# Designing a minibinder against EthD

The target is the ethyl tert-butyl ether degradation protein EthD from Hirsutella.

Target sequence: MPAIVMITYARSPDLQFNHSHYYSTHMPLCNQKWAKYGFQSWDVVEMTEDSPYALMCVMRWTSMEAYQKAMQEEGAEIMADIKNFTNVRPVALKGTVKEQWSAGK

Starting binder: SLDAAEREFKNLMDYLVRKGASPDDKLWTLLALASMLGVEGQVDKPELRRLIDNKEYSKAVKYLAGLVRRHRQ

The predicted pose of the binder on its target:
């Protein structure tokens, strides 16, 4: 069953986030490392001001097992890059898709 | 031979040592990988910090990998 993994960055007064590095280096590194593991897509979301999160990456995987394998086999370099764009340690919220719907597709 | 989780924690630790990362940065970054693997809540953080401070890096790696193995079971 498909999985969604939301990588969240909590809002705080001292949050530092380098968007240029994130878009041009970190996310392409994820694409490169995880392409063969069923990594299907991602959306980077700037959260609304009422959210406890400043930013979230919504990742889509063929399965939760695919995500776990990718992280276990090719996670180290990606984790090592986090301090190059932010001072906030991300929290992953993960789940399996149980139902879905799409308009006009 | 090493399992995949042990190899990735070792690769991360080796990188952090090579870059001269502080004990705080080593802990932070290892906990980031543990969190992504769903095991951060099971980490004895004071003990992991002690292993890092004492440069017992192989023990730290094996400890974290053990949490991942048990979590998958």

All structures and outcomes here are computed, and none is measured experimentally.

## Step 1: p.Arg7Lys

Problem: Arg7, in the binder's first helix, makes no lasting contact with the target. What does p.Arg7Lys do?

Solution: The mutation is predicted to be neutral, so the starting design remains the running best. Lysine keeps the positive charge and likewise finds no steady partner.

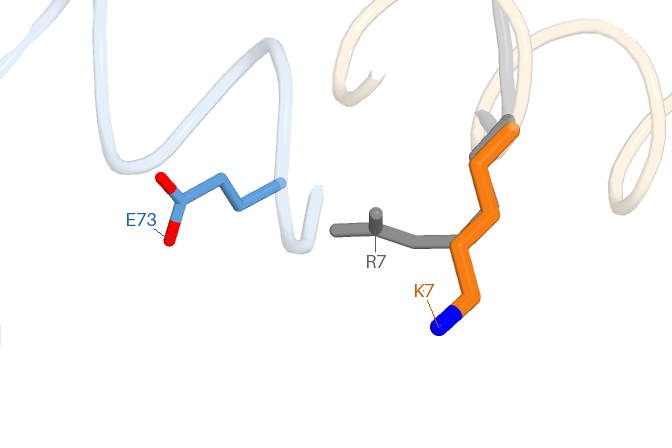
Binder mutation p.Arg7Lys near target Glu73, with the old side chain gray, the new one orange and the target blue. These views use one predicted model apiece and draw its polar contacts as dashes; a bond that most other predictions lack is treated as absent in the text.

## Step 2: p.Ala4Ser

Problem: Binder Ala4, in helix 1, only grazes target Gln72 and Glu73. How does p.Ala4Ser fare?

Solution: It is computed to be favorable and joins the running best. The new hydroxyl hydrogen-bonds to target Gln72, probably adding a useful interaction with little extra bulk.

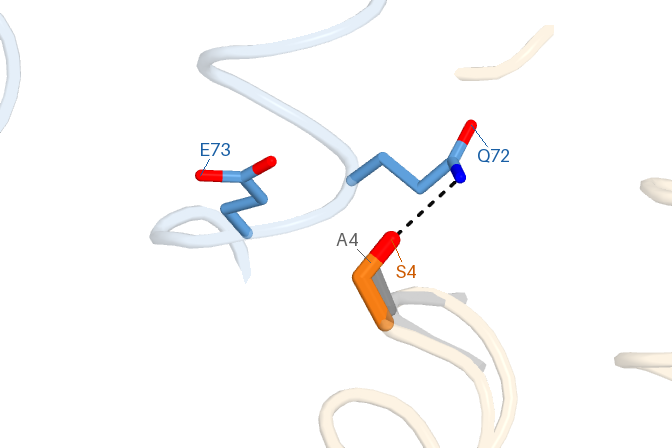
Mutation p.Ala4Ser with target Gln72 and Glu73.

## Step 3: p.Leu31Tyr

Problem: In helix 2, binder Leu31 rests against target Arg89. What follows from p.Leu31Tyr?

Solution: The change is predicted to be deleterious, and leucine stays. Tyrosine meets the same arginine, so the contacts do not explain the loss.

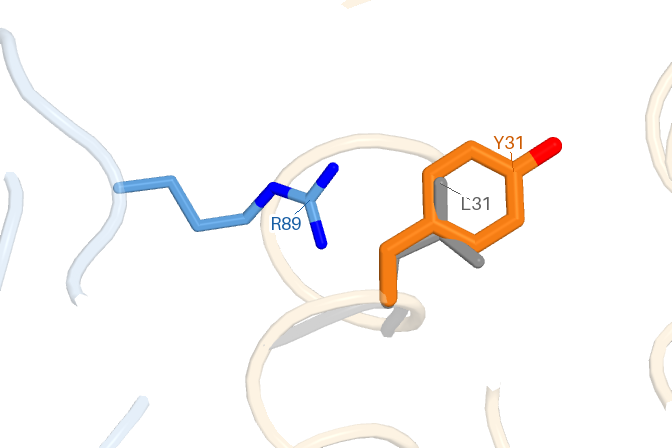
Mutation p.Leu31Tyr beside target Arg89.

## Step 4: p.Asp25Trp

Problem: Binder Asp25, in helix 2, lies against target Lys83 and forms a salt bridge with it. What is the effect of p.Asp25Trp?

Solution: Computed to be unfavorable, it is dropped. Tryptophan still touches target Lys83 but cannot pair with its charge, and binder Trp28 loses contact with that lysine. Both losses may contribute.

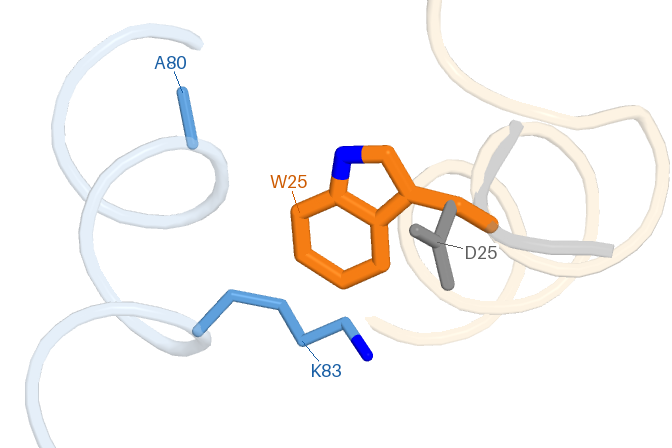
Mutation p.Asp25Trp with target Ala80 and Lys83.

## Step 5: p.Arg72Asn

Problem: Binder Arg72, in helix 4, brushes target Gln68 and Gln72. How does the design respond to p.Arg72Asn?

Solution: The mutation is predicted to be advantageous and is carried forward with Ser4. Asparagine hydrogen-bonds to both glutamines, suggesting that a short amide, able to donate and accept, suits them better than a long, flexible cation.

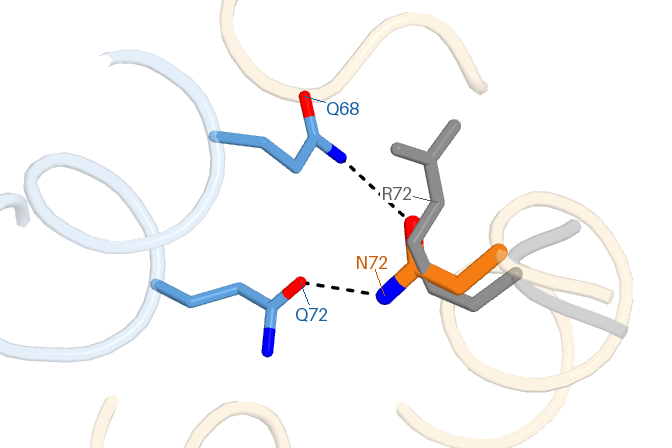
Mutation p.Arg72Asn with target Gln68 and Gln72.

## Step 6: p.Met36Leu

Problem: Binder Met36, in helix 2, nestles among target Ile7, Met71, Met79, Pro90 and Ala92, and its backbone hydrogen-bonds to target Tyr67. What does p.Met36Leu do?

Solution: It is predicted to be tolerated without gain, so methionine stays. Leucine trades target Met71 and Tyr67 for Val91 and a bond between its backbone and that of Pro90. Some helix 1 contacts also shift. This nonpolar patch apparently accepts either side chain.

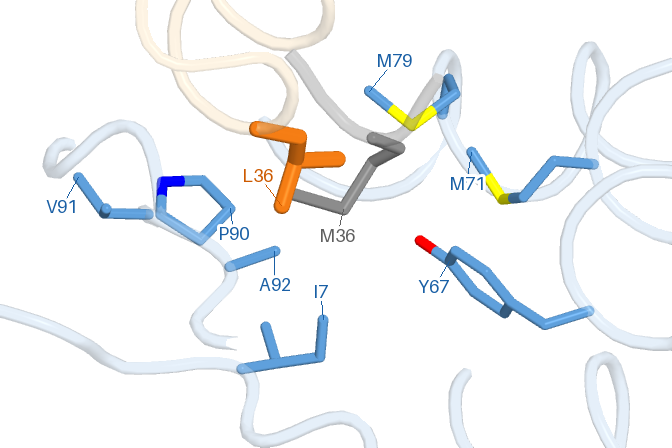
Mutation p.Met36Leu among target Ile7, Tyr67, Met71, Met79, Pro90, Val91 and Ala92.

## Step 7: p.Glu8Thr

Problem: Binder Glu8, in helix 1, touches target Gln72, Glu73, Ala76 and the like-charged Glu74. It also hydrogen-bonds to the target backbone at Gly75 and Ala76. How does p.Glu8Thr fare?

Solution: Threonine is computed to be unfavorable and is not kept. It touches target Gln72, Gly75 and Ala76 and bonds to the Gln72 backbone, but no longer reaches Glu73 or Glu74. Shorter reach may outweigh any relief from charge repulsion.

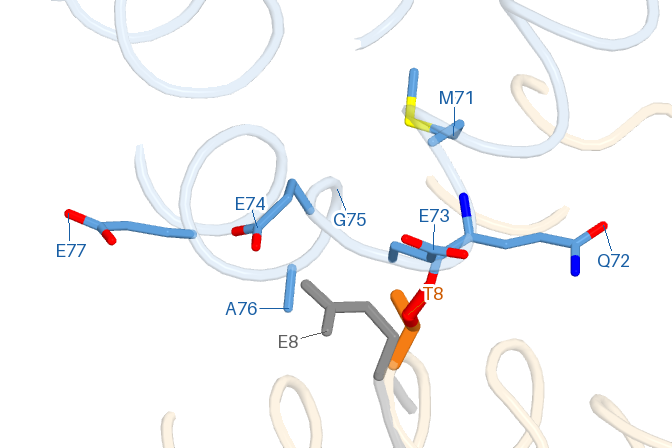
Mutation p.Glu8Thr beside target residues Met71 through Glu77.

## Step 8: p.Glu8Asn

Problem: Binder Glu8 thus still lies along the target from Gln72 to Ala76. What happens with p.Glu8Asn?

Solution: This mutation is predicted to be damaging, leaving the running best unchanged. Asparagine bonds to the backbone of target Met71, Gln72 and Ala76 but packs only against Gln72, which binder Val68 stops touching. Hydrogen bonds seemingly cannot replace a longer side chain's packing here.

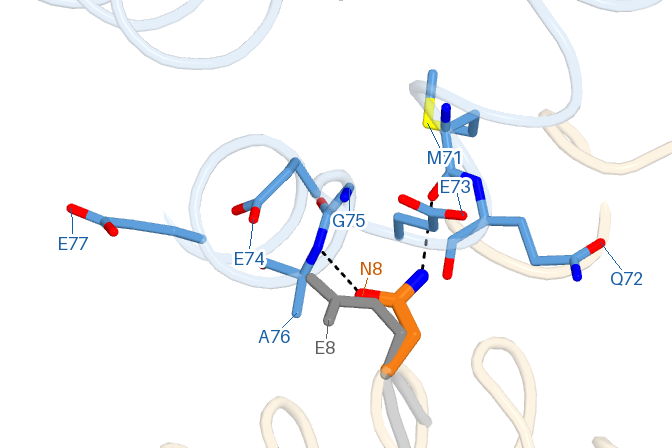
Mutation p.Glu8Asn beside target residues Met71 through Glu77.

## Step 9: p.Asn11Ser

Problem: Binder Asn11, in helix 1, has only glancing contact with target Ala76. Does p.Asn11Ser matter?

Solution: The swap is predicted to be neutral, and asparagine remains. Serine is equally peripheral. The backbone of binder Met36 gains a hydrogen bond to target Lys94, with no evident benefit.

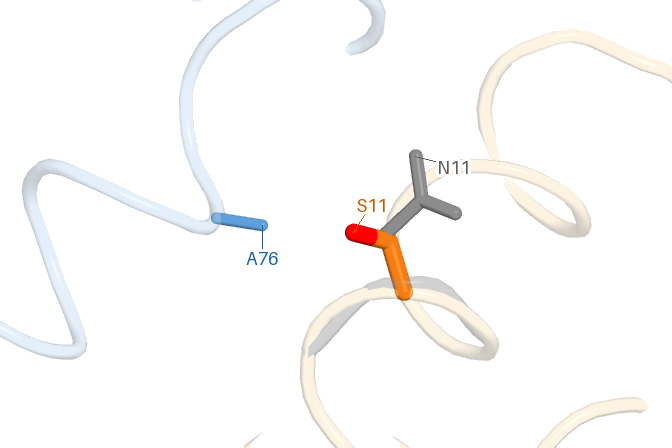
Mutation p.Asn11Ser near target Ala76.

## Step 10: p.Arg70Lys

Problem: Binder Arg70, in helix 4, has no regular partner on the target. What comes of p.Arg70Lys?

Solution: Lysine is computed to be neutral and is not adopted. It also stays clear of the target and preserves the charge, which probably explains the result.

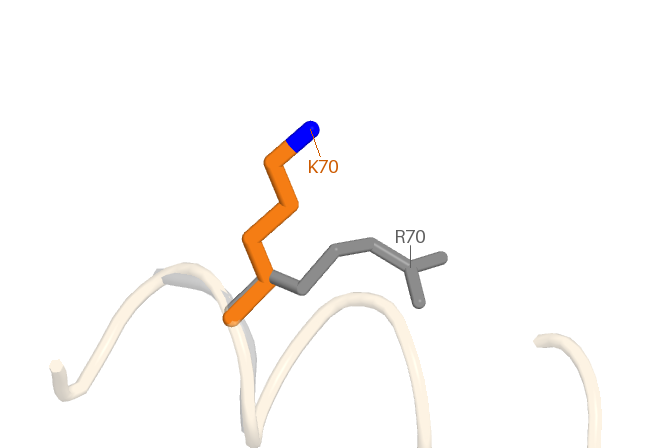
Mutation p.Arg70Lys, with no target residue near enough to draw.

## Step 11: p.Trp28Phe

Problem: In helix 2, binder Trp28 covers target Ile82, Lys83, Val88 and Arg89. What is the effect of p.Trp28Phe?

Solution: It is predicted to be deleterious, so tryptophan stays. Phenylalanine keeps those partners and adds target Asn87, but binder Asp25 and Leu33 lose packing against target Lys83 and Met71, respectively. The larger ring may seat the whole helix better.

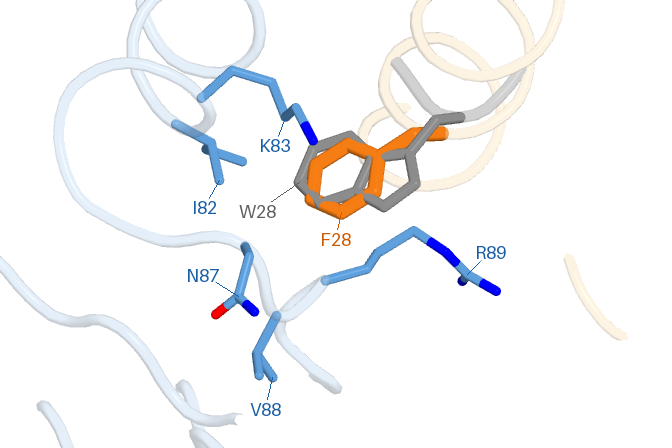
Mutation p.Trp28Phe with target Ile82, Lys83, Asn87, Val88 and Arg89.

## Step 12: p.Val68Tyr

Problem: Binder Val68, in helix 4, leans on target Gln72. How does p.Val68Tyr fare?

Solution: It is computed to be strongly unfavorable and is discarded. Tyrosine hydrogen-bonds to target Gln72, but that glutamine loses its bond with binder Ser4 and its contact with binder Ala5. The ring probably crowds an already occupied site.

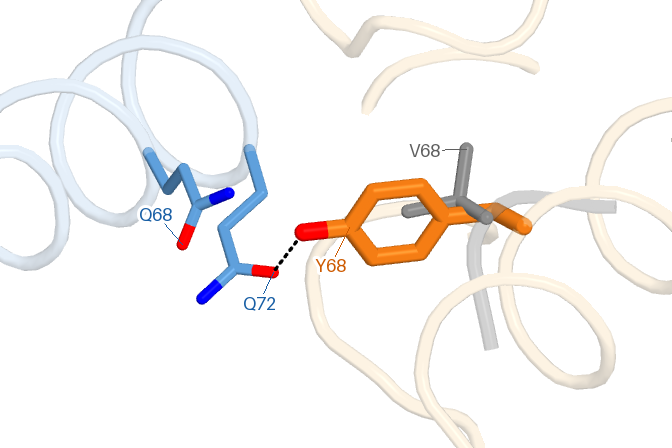
Mutation p.Val68Tyr with target Gln68 and Gln72.

## Step 13: p.Ala32Phe

Problem: Binder Ala32, in helix 2, sits against target Arg89. What does p.Ala32Phe do?

Solution: The mutation is predicted to be severely damaging, and alanine is retained. Phenylalanine reaches target Ile7, Met79, Ile82 and Pro90, while binder Leu12 and Leu31 part from target Ala76 and Arg89, respectively. Despite its nonpolar surroundings, the ring may wedge the surfaces apart.

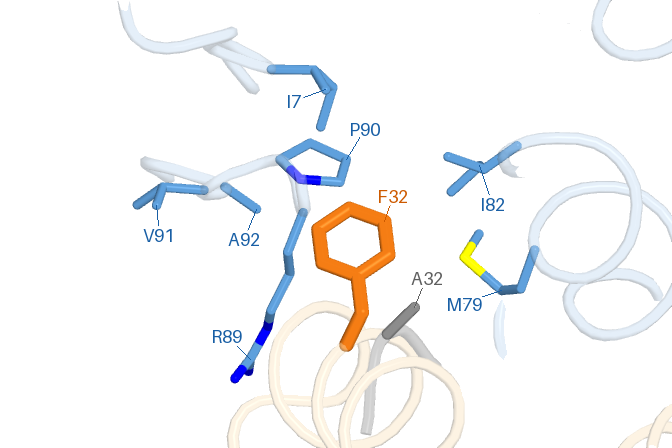
Mutation p.Ala32Phe among target Ile7, Met79, Ile82 and Arg89 through Ala92.

## Step 14: p.Val68Leu

Problem: Binder Val68 still contacts target Gln72. What follows from p.Val68Leu?

Solution: Leucine is computed to be unfavorable, so valine stays. The contact with target Gln72 persists, but binder Asn72 loses its hydrogen bond to target Gln68. As with tyrosine, though less severely, added bulk seems to disturb a neighbor.

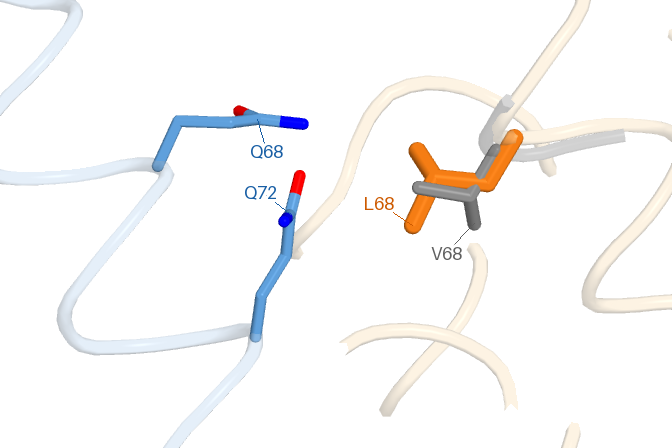
Mutation p.Val68Leu with target Gln68 and Gln72.

## Step 15: p.Glu8Met

Problem: Binder Glu8 touches target Gln72, Glu73, Glu74 and Ala76 and bonds to the nearby target backbone. How does the design respond to p.Glu8Met?

Solution: Methionine is predicted to be beneficial and enters the running best. It lies against target Gln68, Met71 and Gln72. Binder Arg7 now touches target Gln72, binder Asn11 bonds to that residue's backbone, and binder Leu12 exchanges target Ala80 for Met79. Binder Ala5 and Leu33 lose target Gln72 and Met71, respectively.

Threonine and asparagine also remove the negative charge, so that alone cannot explain the gain. A long, nonpolar side chain probably lets helix 1 settle more snugly.

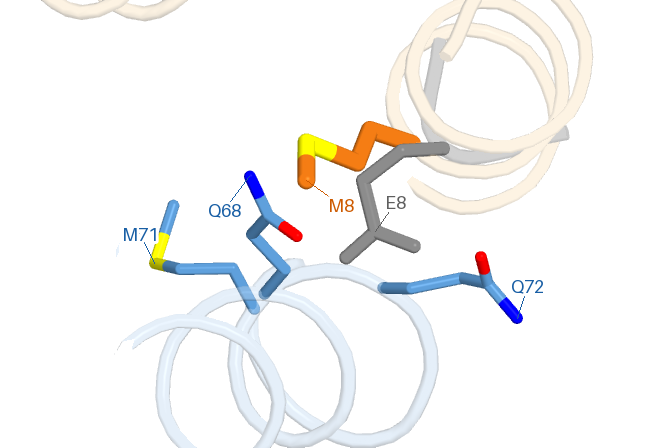
Mutation p.Glu8Met with target Gln68, Met71 and Gln72, the old binder overlaid on the new pose.

## Step 16: p.Asn11Ile

Problem: Binder Asn11 now hydrogen-bonds to the backbone of target Gln72. What is the effect of p.Asn11Ile?

Solution: Predicted to be highly deleterious, it is set aside. Isoleucine touches target Ala76, but its side chain cannot hydrogen-bond. Binder Arg7, Leu12 and Tyr15 lose target Gln72, Met79 and Ala76, respectively, although binder Ser35 and Met36 gain contacts. With serine tolerated earlier, this suggests that helix 1 needs a small polar residue here.

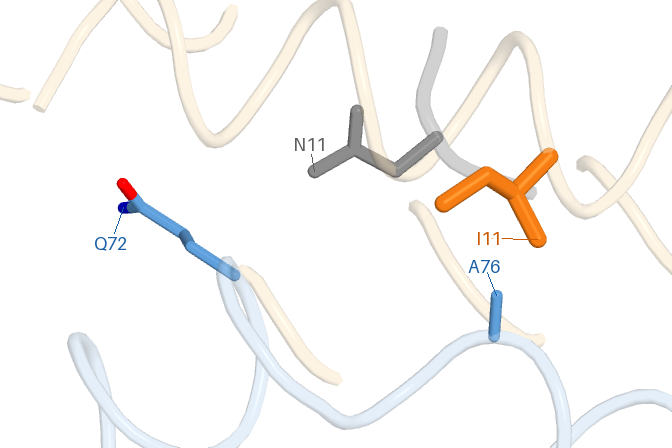
Mutation p.Asn11Ile with target Gln72 and Ala76.

## The resulting design

The overall best carries p.Ala4Ser/p.Glu8Met/p.Arg72Asn and is computed to be far more favorable than the start, with a confidently predicted interface.

Final binder: SLDSAERMFKNLMDYLVRKGASPDDKLWTLLALASMLGVEGQVDKPELRRLIDNKEYSKAVKYLAGLVRRHNQ

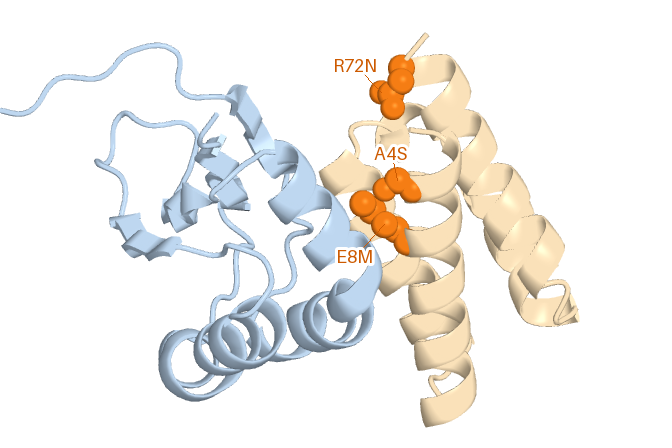
The final complex, with the target pale blue, the binder pale orange and the mutated side chains as orange spheres.

## What this target wants from a binder

Along binder helix 1, the predictions favor a mixed surface around target Gln72: a small hydroxyl at position 4, a long nonpolar chain at 8 and a compact hydrogen-bonding residue at 11. Binder Leu12 and Tyr15 extend the packing, though neither is varied.

On helix 2, they favor aspartate at 25 opposite target Lys83, tryptophan at 28, leucine over tyrosine at 31, a small residue at 32, and methionine or leucine at 36 near target Met79 and Pro90. Binder Glu40, also untested, forms a salt bridge with target Arg89.

On helix 4, they favor valine at 68 and asparagine over arginine at 72, although neither shows a steady contact in the final model.

The predictions argue against extra bulk at binder positions 32 and 68, short polar residues at 8, isoleucine at 11, and giving up the salt bridge at 25. A new contact is worth weighing against what its neighbors lose.